# Reshaping a nanobody against a Bacillales DNA-binding protein

The target was a DNA-binding protein from Bacillales: MKIKITKSGMKKDEGFFRTEFGEGRGIWCGAPVEPDTETDVEFELSELLMRWVDILPVPTSEFNTRLEGDKVVFTGVLENIEEDGTGFLRIGEGLVMFECLGEPMALGVFVEVQVRNVSIYPLSI

The starting nanobody, numbered sequentially along its chain, was: QLQLVESGGGLVQAGGSMRLSCAASRNVKVLVFGWHRQAPGKQRELVAKILSRSTHYADSVKGRFTISRDNTKNTVYLQMNSLKVEDTAVYYCAALLSLRSDAYWGQGTQVTVSS

The predicted pose of the binder on its target:
Amino acid sequence: MKIKITKSGMKKDEGFFRTEFGEGRGIWCGAPVEPDTETDVEFELSELLMRWVDILPVPTSEFNTRLEGDKVVFTGVLENIEEDGTGFLRIGEGLVMFECLGEPMALGVFVEVQVRNVSIYPLSI
Amino acid sequence: QLQLVESGGGLVQAGGSMRLSCAASRNVKVLVFGWHRQAPGKQRELVAKILSRSTHYADSVKGRFTISRDNTKNTVYLQMNSLKVEDTAVYYCAALLSLRSDAYWGQGTQVTVSS
């Protein structure tokens, strides 16, 4: 996913970013880049998520990234959840990786995911 | 240490087809496989990547190239159709085991498209 870091946040390496689908906030986990540099990234959510609490099906078919108070909200396709609870959300061509527990959910549907802690990795492949 | 072994490169005429293969040296869970290419005098660029079932393609290859993976063989494929002279490059396989780690890279395989 292509993003621009638009300004620094309060925490070390924290930045606000813009995507093609909206805005977000996260911790930059790569070599320093200049502000407003367009960079390809993937995201990791640093919290253990509960299905049907932190991950909820939505009736939309549109990707979204947005800020809501102290949270970042991702809307995308729940692509897969591995046996070990490793989950993958697709936002356009971007990847969001997370760990989850809870009752099974349908795959290939649009979901909304809310988190406080996002890690931003520059694309290494 | 994980190694990636590419195969299937060579010489092909424009309009032709070619399939690249890349096998991981150990039975490990690969998060993302990718194909990149580097033409002479140019920077390496993403061609395609695959994660579980989701695929992503560079605009220059959409509709002509297809990435696939076989997790039972820890192998990724690149089917290249309707090849053009501008597809001439060294093609590199990449594997990412975790977002927190560096990717593993293959040695590259030459693809040459002649007019």

Every structure and binding outcome described here was predicted by computer, not measured.

## 1. R100S

Let's begin in the nanobody's CDR3 with R100S, which was predicted to diminish binding. The arginine had formed a salt bridge with the target's E44 and rested against its Y121. Serine is short and uncharged, so it probably could do neither, although this mutant could not be placed reliably on the target. The starting design stayed.

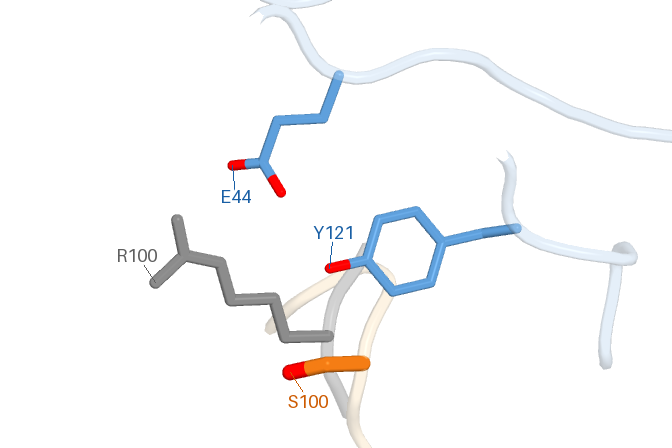
R100S beside target residues E44 and Y121, with the old side chain in gray, the new one in orange and the target's residues in blue. The close-ups each come from a single predicted structure, whose polar contacts are dashed; the text counts only contacts that most of the models share.

## 2. S54T and L99F

Together, S54T in CDR2 and L99F in CDR3 were predicted to boost binding greatly. T54 kept a hydrogen bond to the target's E79, lost a backbone one, and reached the target's L95. F99 lay against target residues E42 and Y121, as leucine had, and added M97. Elsewhere, the binder's R53 met the target's N80, while R100 lost its salt bridge.

Fuller nonpolar packing may explain the gain, but this mutant alone could not tell us which replacement mattered. Both were carried forward.

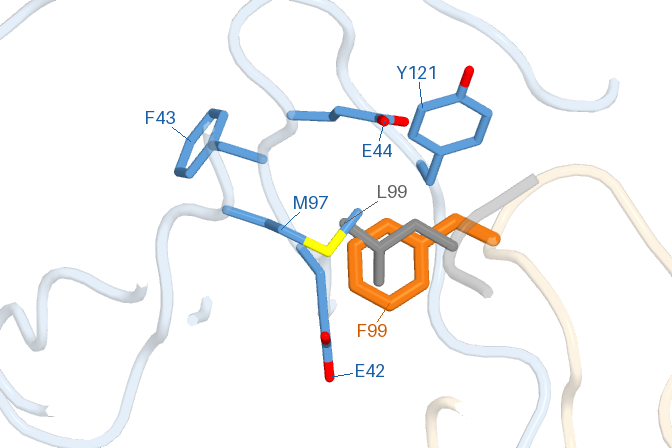
L99F among target residues E42, F43, E44, M97 and Y121.

## 3. F99M

Against that new best design so far, F99M was computed to be strongly unfavorable. Methionine still touched the target's E42 and Y121 but missed M97, and the binder's R53 came away from the target's N80. A flexible chain seemed a poor substitute for a broad, rigid ring, and F99 was retained.

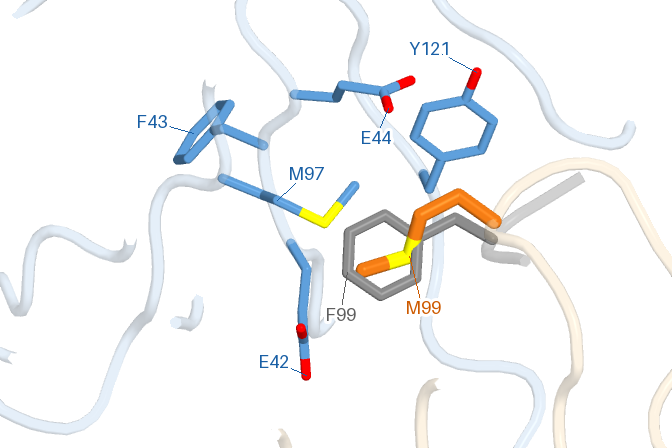
F99M with target residues E42, F43, E44, M97 and Y121.

## 4. H56N

In CDR2, H56N left predicted binding essentially unchanged. Histidine only grazed the target's E93 in this model, and asparagine did the same, so there was apparently little to lose or gain. H56 stayed.

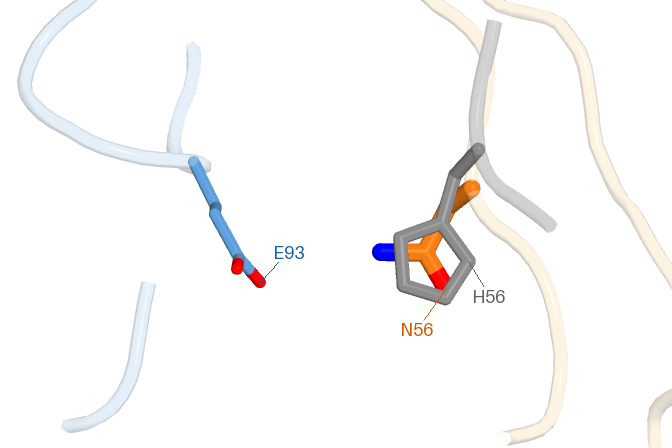
H56N next to target residue E93.

## 5. F99L and R100T

The next mutant combined F99L with R100T and was predicted to diminish binding sharply. It gave up the ring that had covered the target's E42, M97 and Y121, along with the arginine that also leaned on Y121. No dependable model of the complex emerged, and we cannot divide the loss between the replacements. Neither was kept.

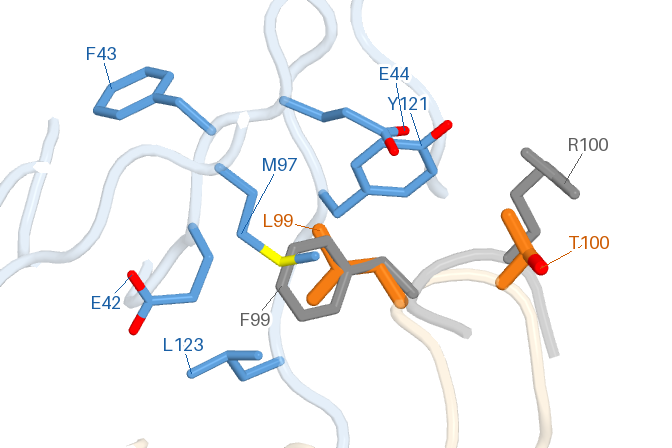
F99L and R100T with target residues E42, F43, E44, M97, Y121 and L123.

## 6. A103W

What about A103W, further along CDR3? It was computed to be highly unfavorable. Alanine had just brushed I125, the target's last residue, and with tryptophan the binder's placement became uncertain. The likely reading is that there was too little room for so large a ring. Alanine remained.

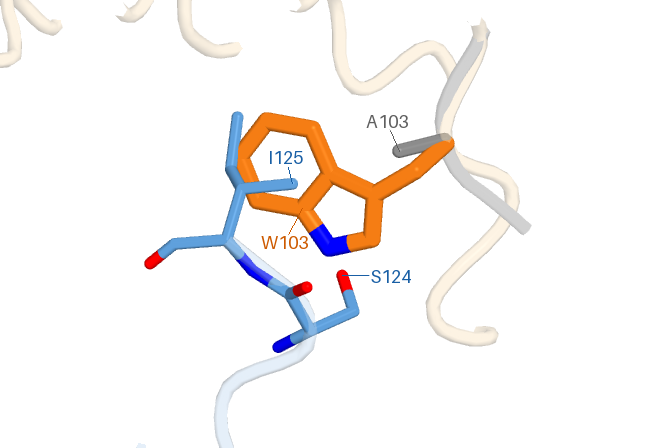
A103W, laid onto the earlier design's pose, near target residues S124 and I125.

## 7. L96Q

L96Q, also in CDR3, was predicted to boost binding. Glutamine preserved leucine's packing against the target's I125 and added a hydrogen bond to neighboring S124, although the binder's R53 lost one to the backbone of the target's E79.

Notice that glutamine has a short hydrocarbon stem and a polar tip, which plausibly suited a spot where an isoleucine sat beside a serine. Q96 joined the best design so far.

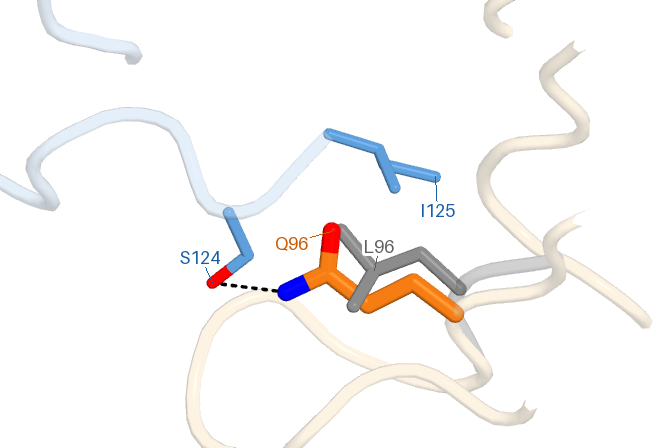
L96Q beside target residues S124 and I125.

## 8. S52G and Q96L

Pairing S52G in CDR2 with Q96L was computed to be unfavorable. Serine had hydrogen-bonded to the target's N80 and E82 and sat against its F88, whereas glycine kept only a faint touch on F88. L96 still met the target's I125 but could not bond to S124. The binder's R100 gained a hydrogen bond to the target's Y121.

Be careful about blaming glycine: Q96L undid the previous gain, which might by itself account for the result. S52 and Q96 both stayed.

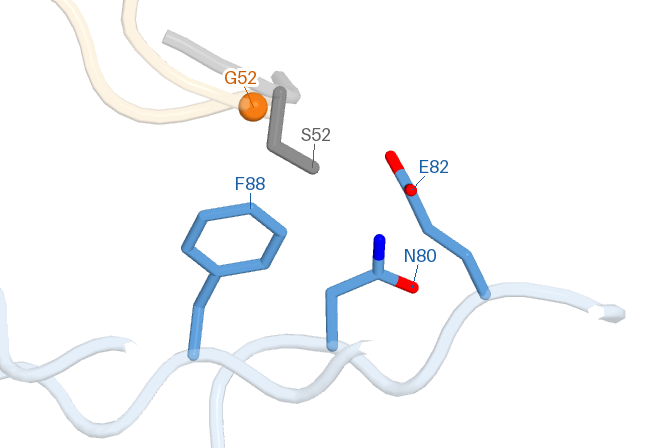
S52G with target residues N80, E82 and F88.

## 9. V32I

Moving to CDR1, V32I was computed to be about neutral. Both side chains rested on the target's I125, and the binder's F99 picked up a contact with the target's E44. Either branched hydrophobic residue appeared adequate, and valine was retained.

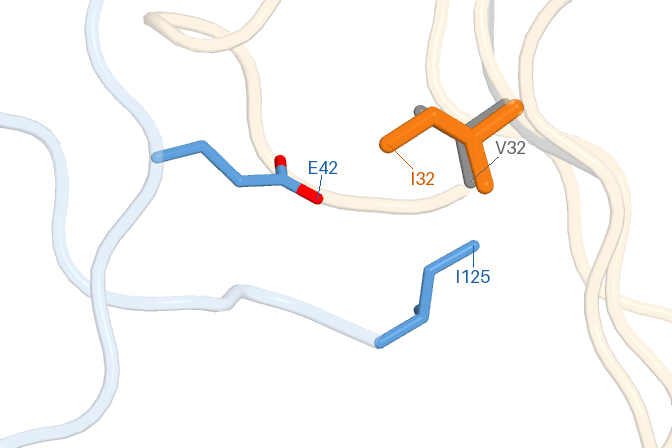
V32I near target residues E42 and I125.

## 10. F99M with Q96 present

F99M came up again, now alongside Q96, and was predicted to diminish binding. This time methionine reached the target's E42, M97 and Y121, and F43 as well. The binder's H56 also settled against the target's E93, and R100 regained its salt bridge to the target's E44.

Those contacts do not explain the loss, a useful reminder that a busier interface need not be a better one. F99 stayed.

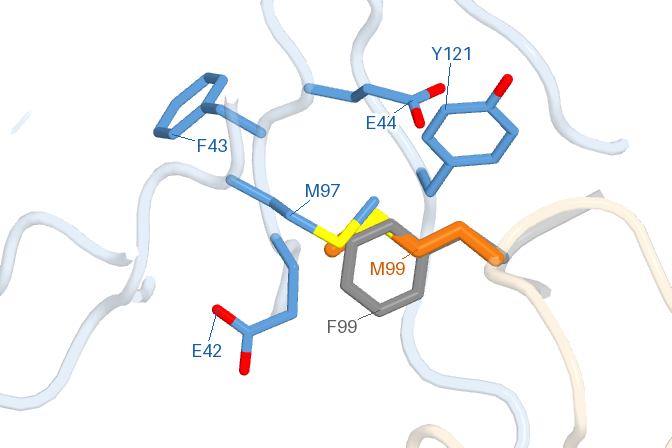
F99M amid target residues E42, F43, E44, M97 and Y121.

## 11. F99S

At the same position, F99S was computed to be very unfavorable. Serine made a hydrogen bond to the target's E42 and still touched Y121, but no longer reached M97. The binder's K49 gained a salt bridge to the target's D40, while its S52 lost the bond to the target's E82. The new polar contacts apparently could not make up for the ring's packing, so the replacement was dropped.

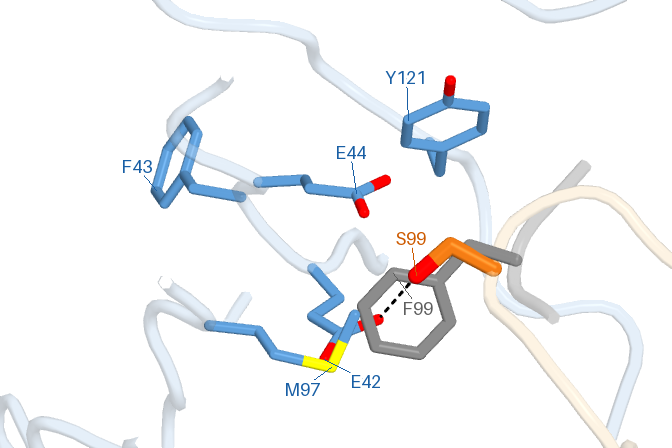
F99S with target residues E42, F43, E44, M97 and Y121.

## 12. H56Y

Predicted binding hardly moved with H56Y. In the best design so far, histidine hydrogen-bonded to the backbone of the target's E93, and tyrosine did likewise. Taken with H56N, this suggested a tolerant position. Histidine was kept.

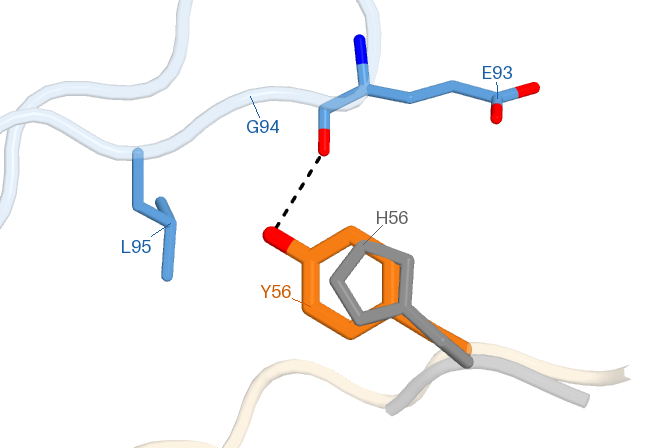
H56Y beside target residues E93, G94 and L95.

## 13. L51F

L51F, in CDR2, was predicted to diminish binding severely. Leucine had nestled against the target's F88 and L95; phenylalanine kept L95 but traded F88 for E42. Next door, the binder's S52 lost its hydrogen bonds to the target's N80 and E82, although F99 gained a contact with the target's F43.

The bulkier ring may have pushed this part of the loop out of position, at its neighbor's expense. It was not carried forward.

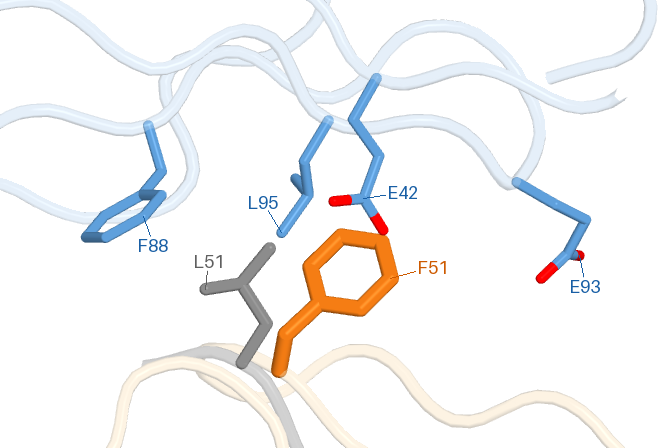
L51F among target residues E42, F88, E93 and L95.

## 14. S52I

The replacement S52I was computed to be strongly unfavorable. Isoleucine has no hydroxyl to reproduce serine's hydrogen bonds with the target's N80 and E82, and it would need more space beside F88. Either could have mattered, but the modelled complex was too uncertain to show which. Serine stayed.

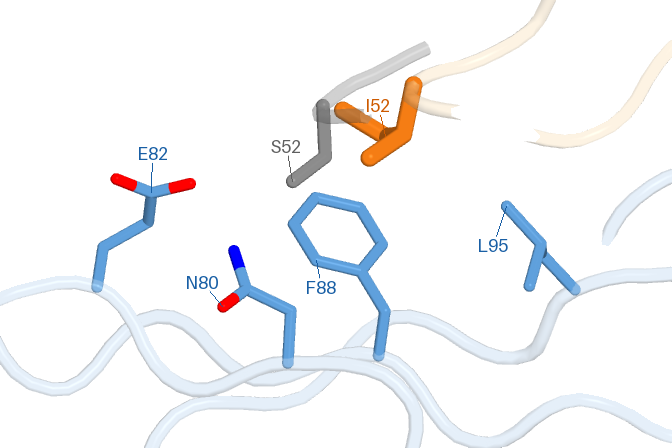
S52I with target residues N80, E82, F88 and L95.

## 15. S52T

And S52T? It was predicted to diminish binding greatly. Threonine held on to the target's N80 and F88, but the hydrogen bond to E82 disappeared, as did the packing of the binder's R53 against N80.

So a hydroxyl alone was not enough. Perhaps the added methyl group kept it from sitting where it could serve both partners. S52 was again retained.

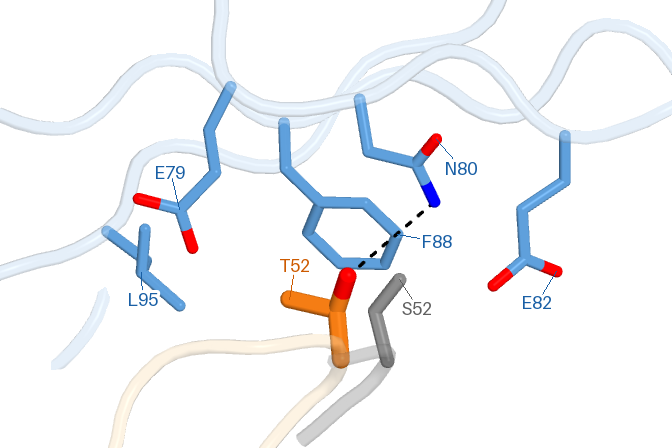
S52T near target residues E79, N80, E82, F88 and L95.

## 16. R53Y

One position along, R53Y was computed to be unfavorable. Arginine had lain against the target's N80, which tyrosine scarcely reached. A long, flexible chain may have followed this surface better, and its positive charge may have suited the target's nearby E79. Arginine remained.

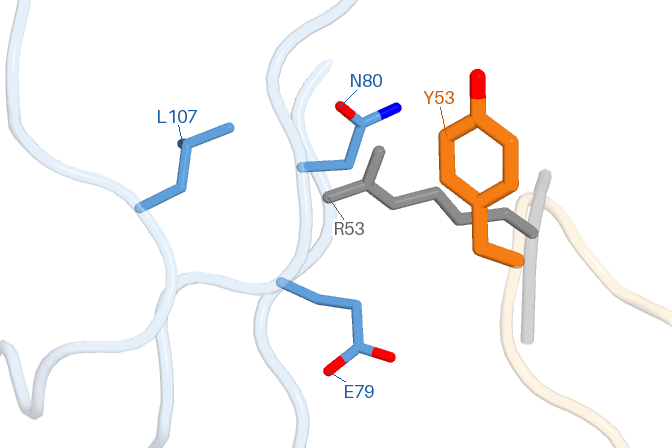
R53Y with target residues E79, N80 and L107.

## 17. L51I

Back at position 51, L51I was predicted to boost binding. Isoleucine touched the same target residues as leucine, F88 and L95, so the contacts alone do not explain the gain. The side chains are equal in size but branch at different carbons, and isoleucine may have fitted more snugly without phenylalanine's bulk. This mutant became the best design so far.

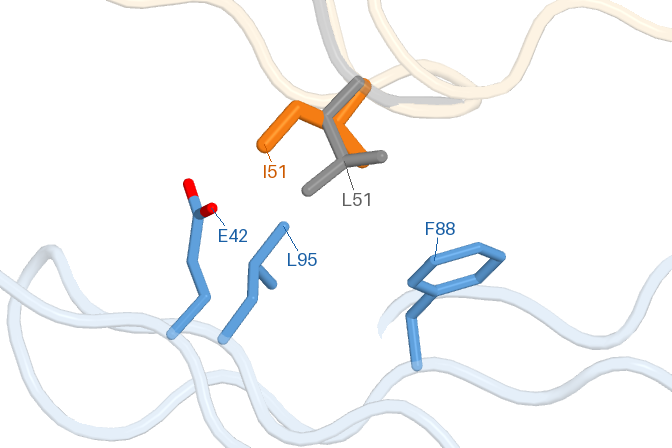
L51I beside target residues E42, F88 and L95.

## 18. T54S

Restoring the original serine with T54S made no appreciable difference to predicted binding. Like threonine, it hydrogen-bonded to the target's E79 and touched its L95. Think back to the second mutant: this result suggested that L99F had supplied most of that gain, though the surrounding design had since changed. T54 stayed.

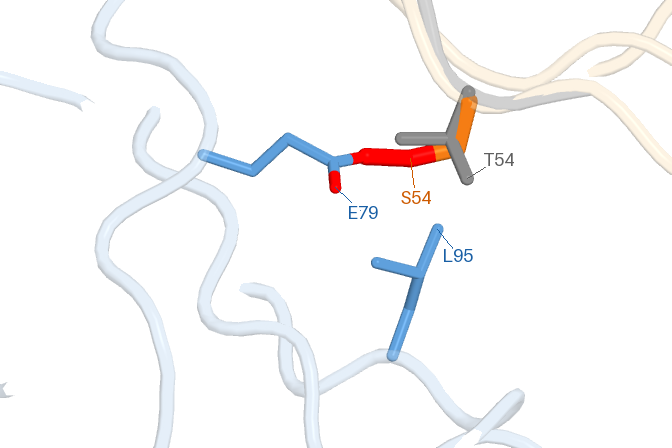
T54S with target residues E79 and L95.

## The final design and what this target wants

The best design overall was mutant 17, which carried L51I, S54T, L96Q and L99F. Together, these were predicted to boost binding greatly over the start, with a confidently modelled interface.

Its sequence was: QLQLVESGGGLVQAGGSMRLSCAASRNVKVLVFGWHRQAPGKQRELVAKIISRTTHYADSVKGRFTISRDNTKNTVYLQMNSLKVEDTAVYYCAAQLSFRSDAYWGQGTQVTVSS

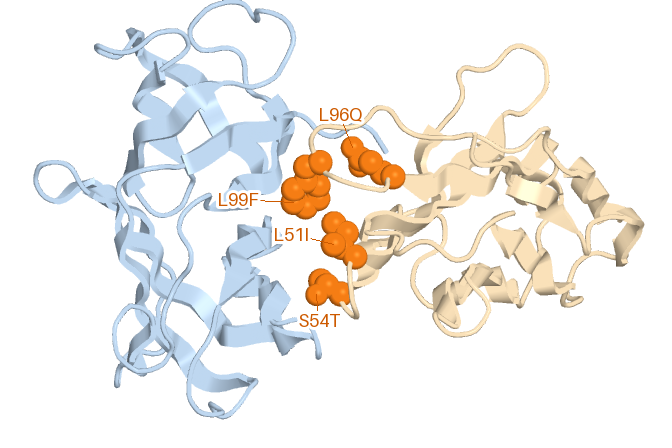
The whole final complex, with the target in pale blue, the binder in pale orange and the side chains that differ from the start as orange spheres.

So what should you take away? In CDR3, the predictions favored phenylalanine at binder position 99, spread across the target's E42, M97 and Y121, with arginine beside it at 100. At 96 they favored glutamine, which combined packing on the target's I125 with a hydrogen bond to S124. The binder's V32, H36, L46, A94 and A103 also gathered around that terminal isoleucine.

In CDR2, they favored a medium-sized hydrophobic residue at 51, preferably isoleucine, against the target's F88 and L95. They preferred serine at 52, bonded to the target's N80 and E82, and arginine at 53, while either serine or threonine at 54 served the target's E79.

The binder's L31 added packing on the target's F88 and M97, its K29 paired with the target's E82 and D84, and its K49 with the target's E42. Those positions were never varied, so their importance was untested. Binder positions 32 and 56 tolerated the replacements tried.

Finally, the predictions argued against large rings at binder positions 51, 53 and 103, branched side chains at 52, serine at 100, and giving up the ring at 99. What they favored on this target was closely fitted hydrophobic packing that left the neighboring hydrogen bonds intact.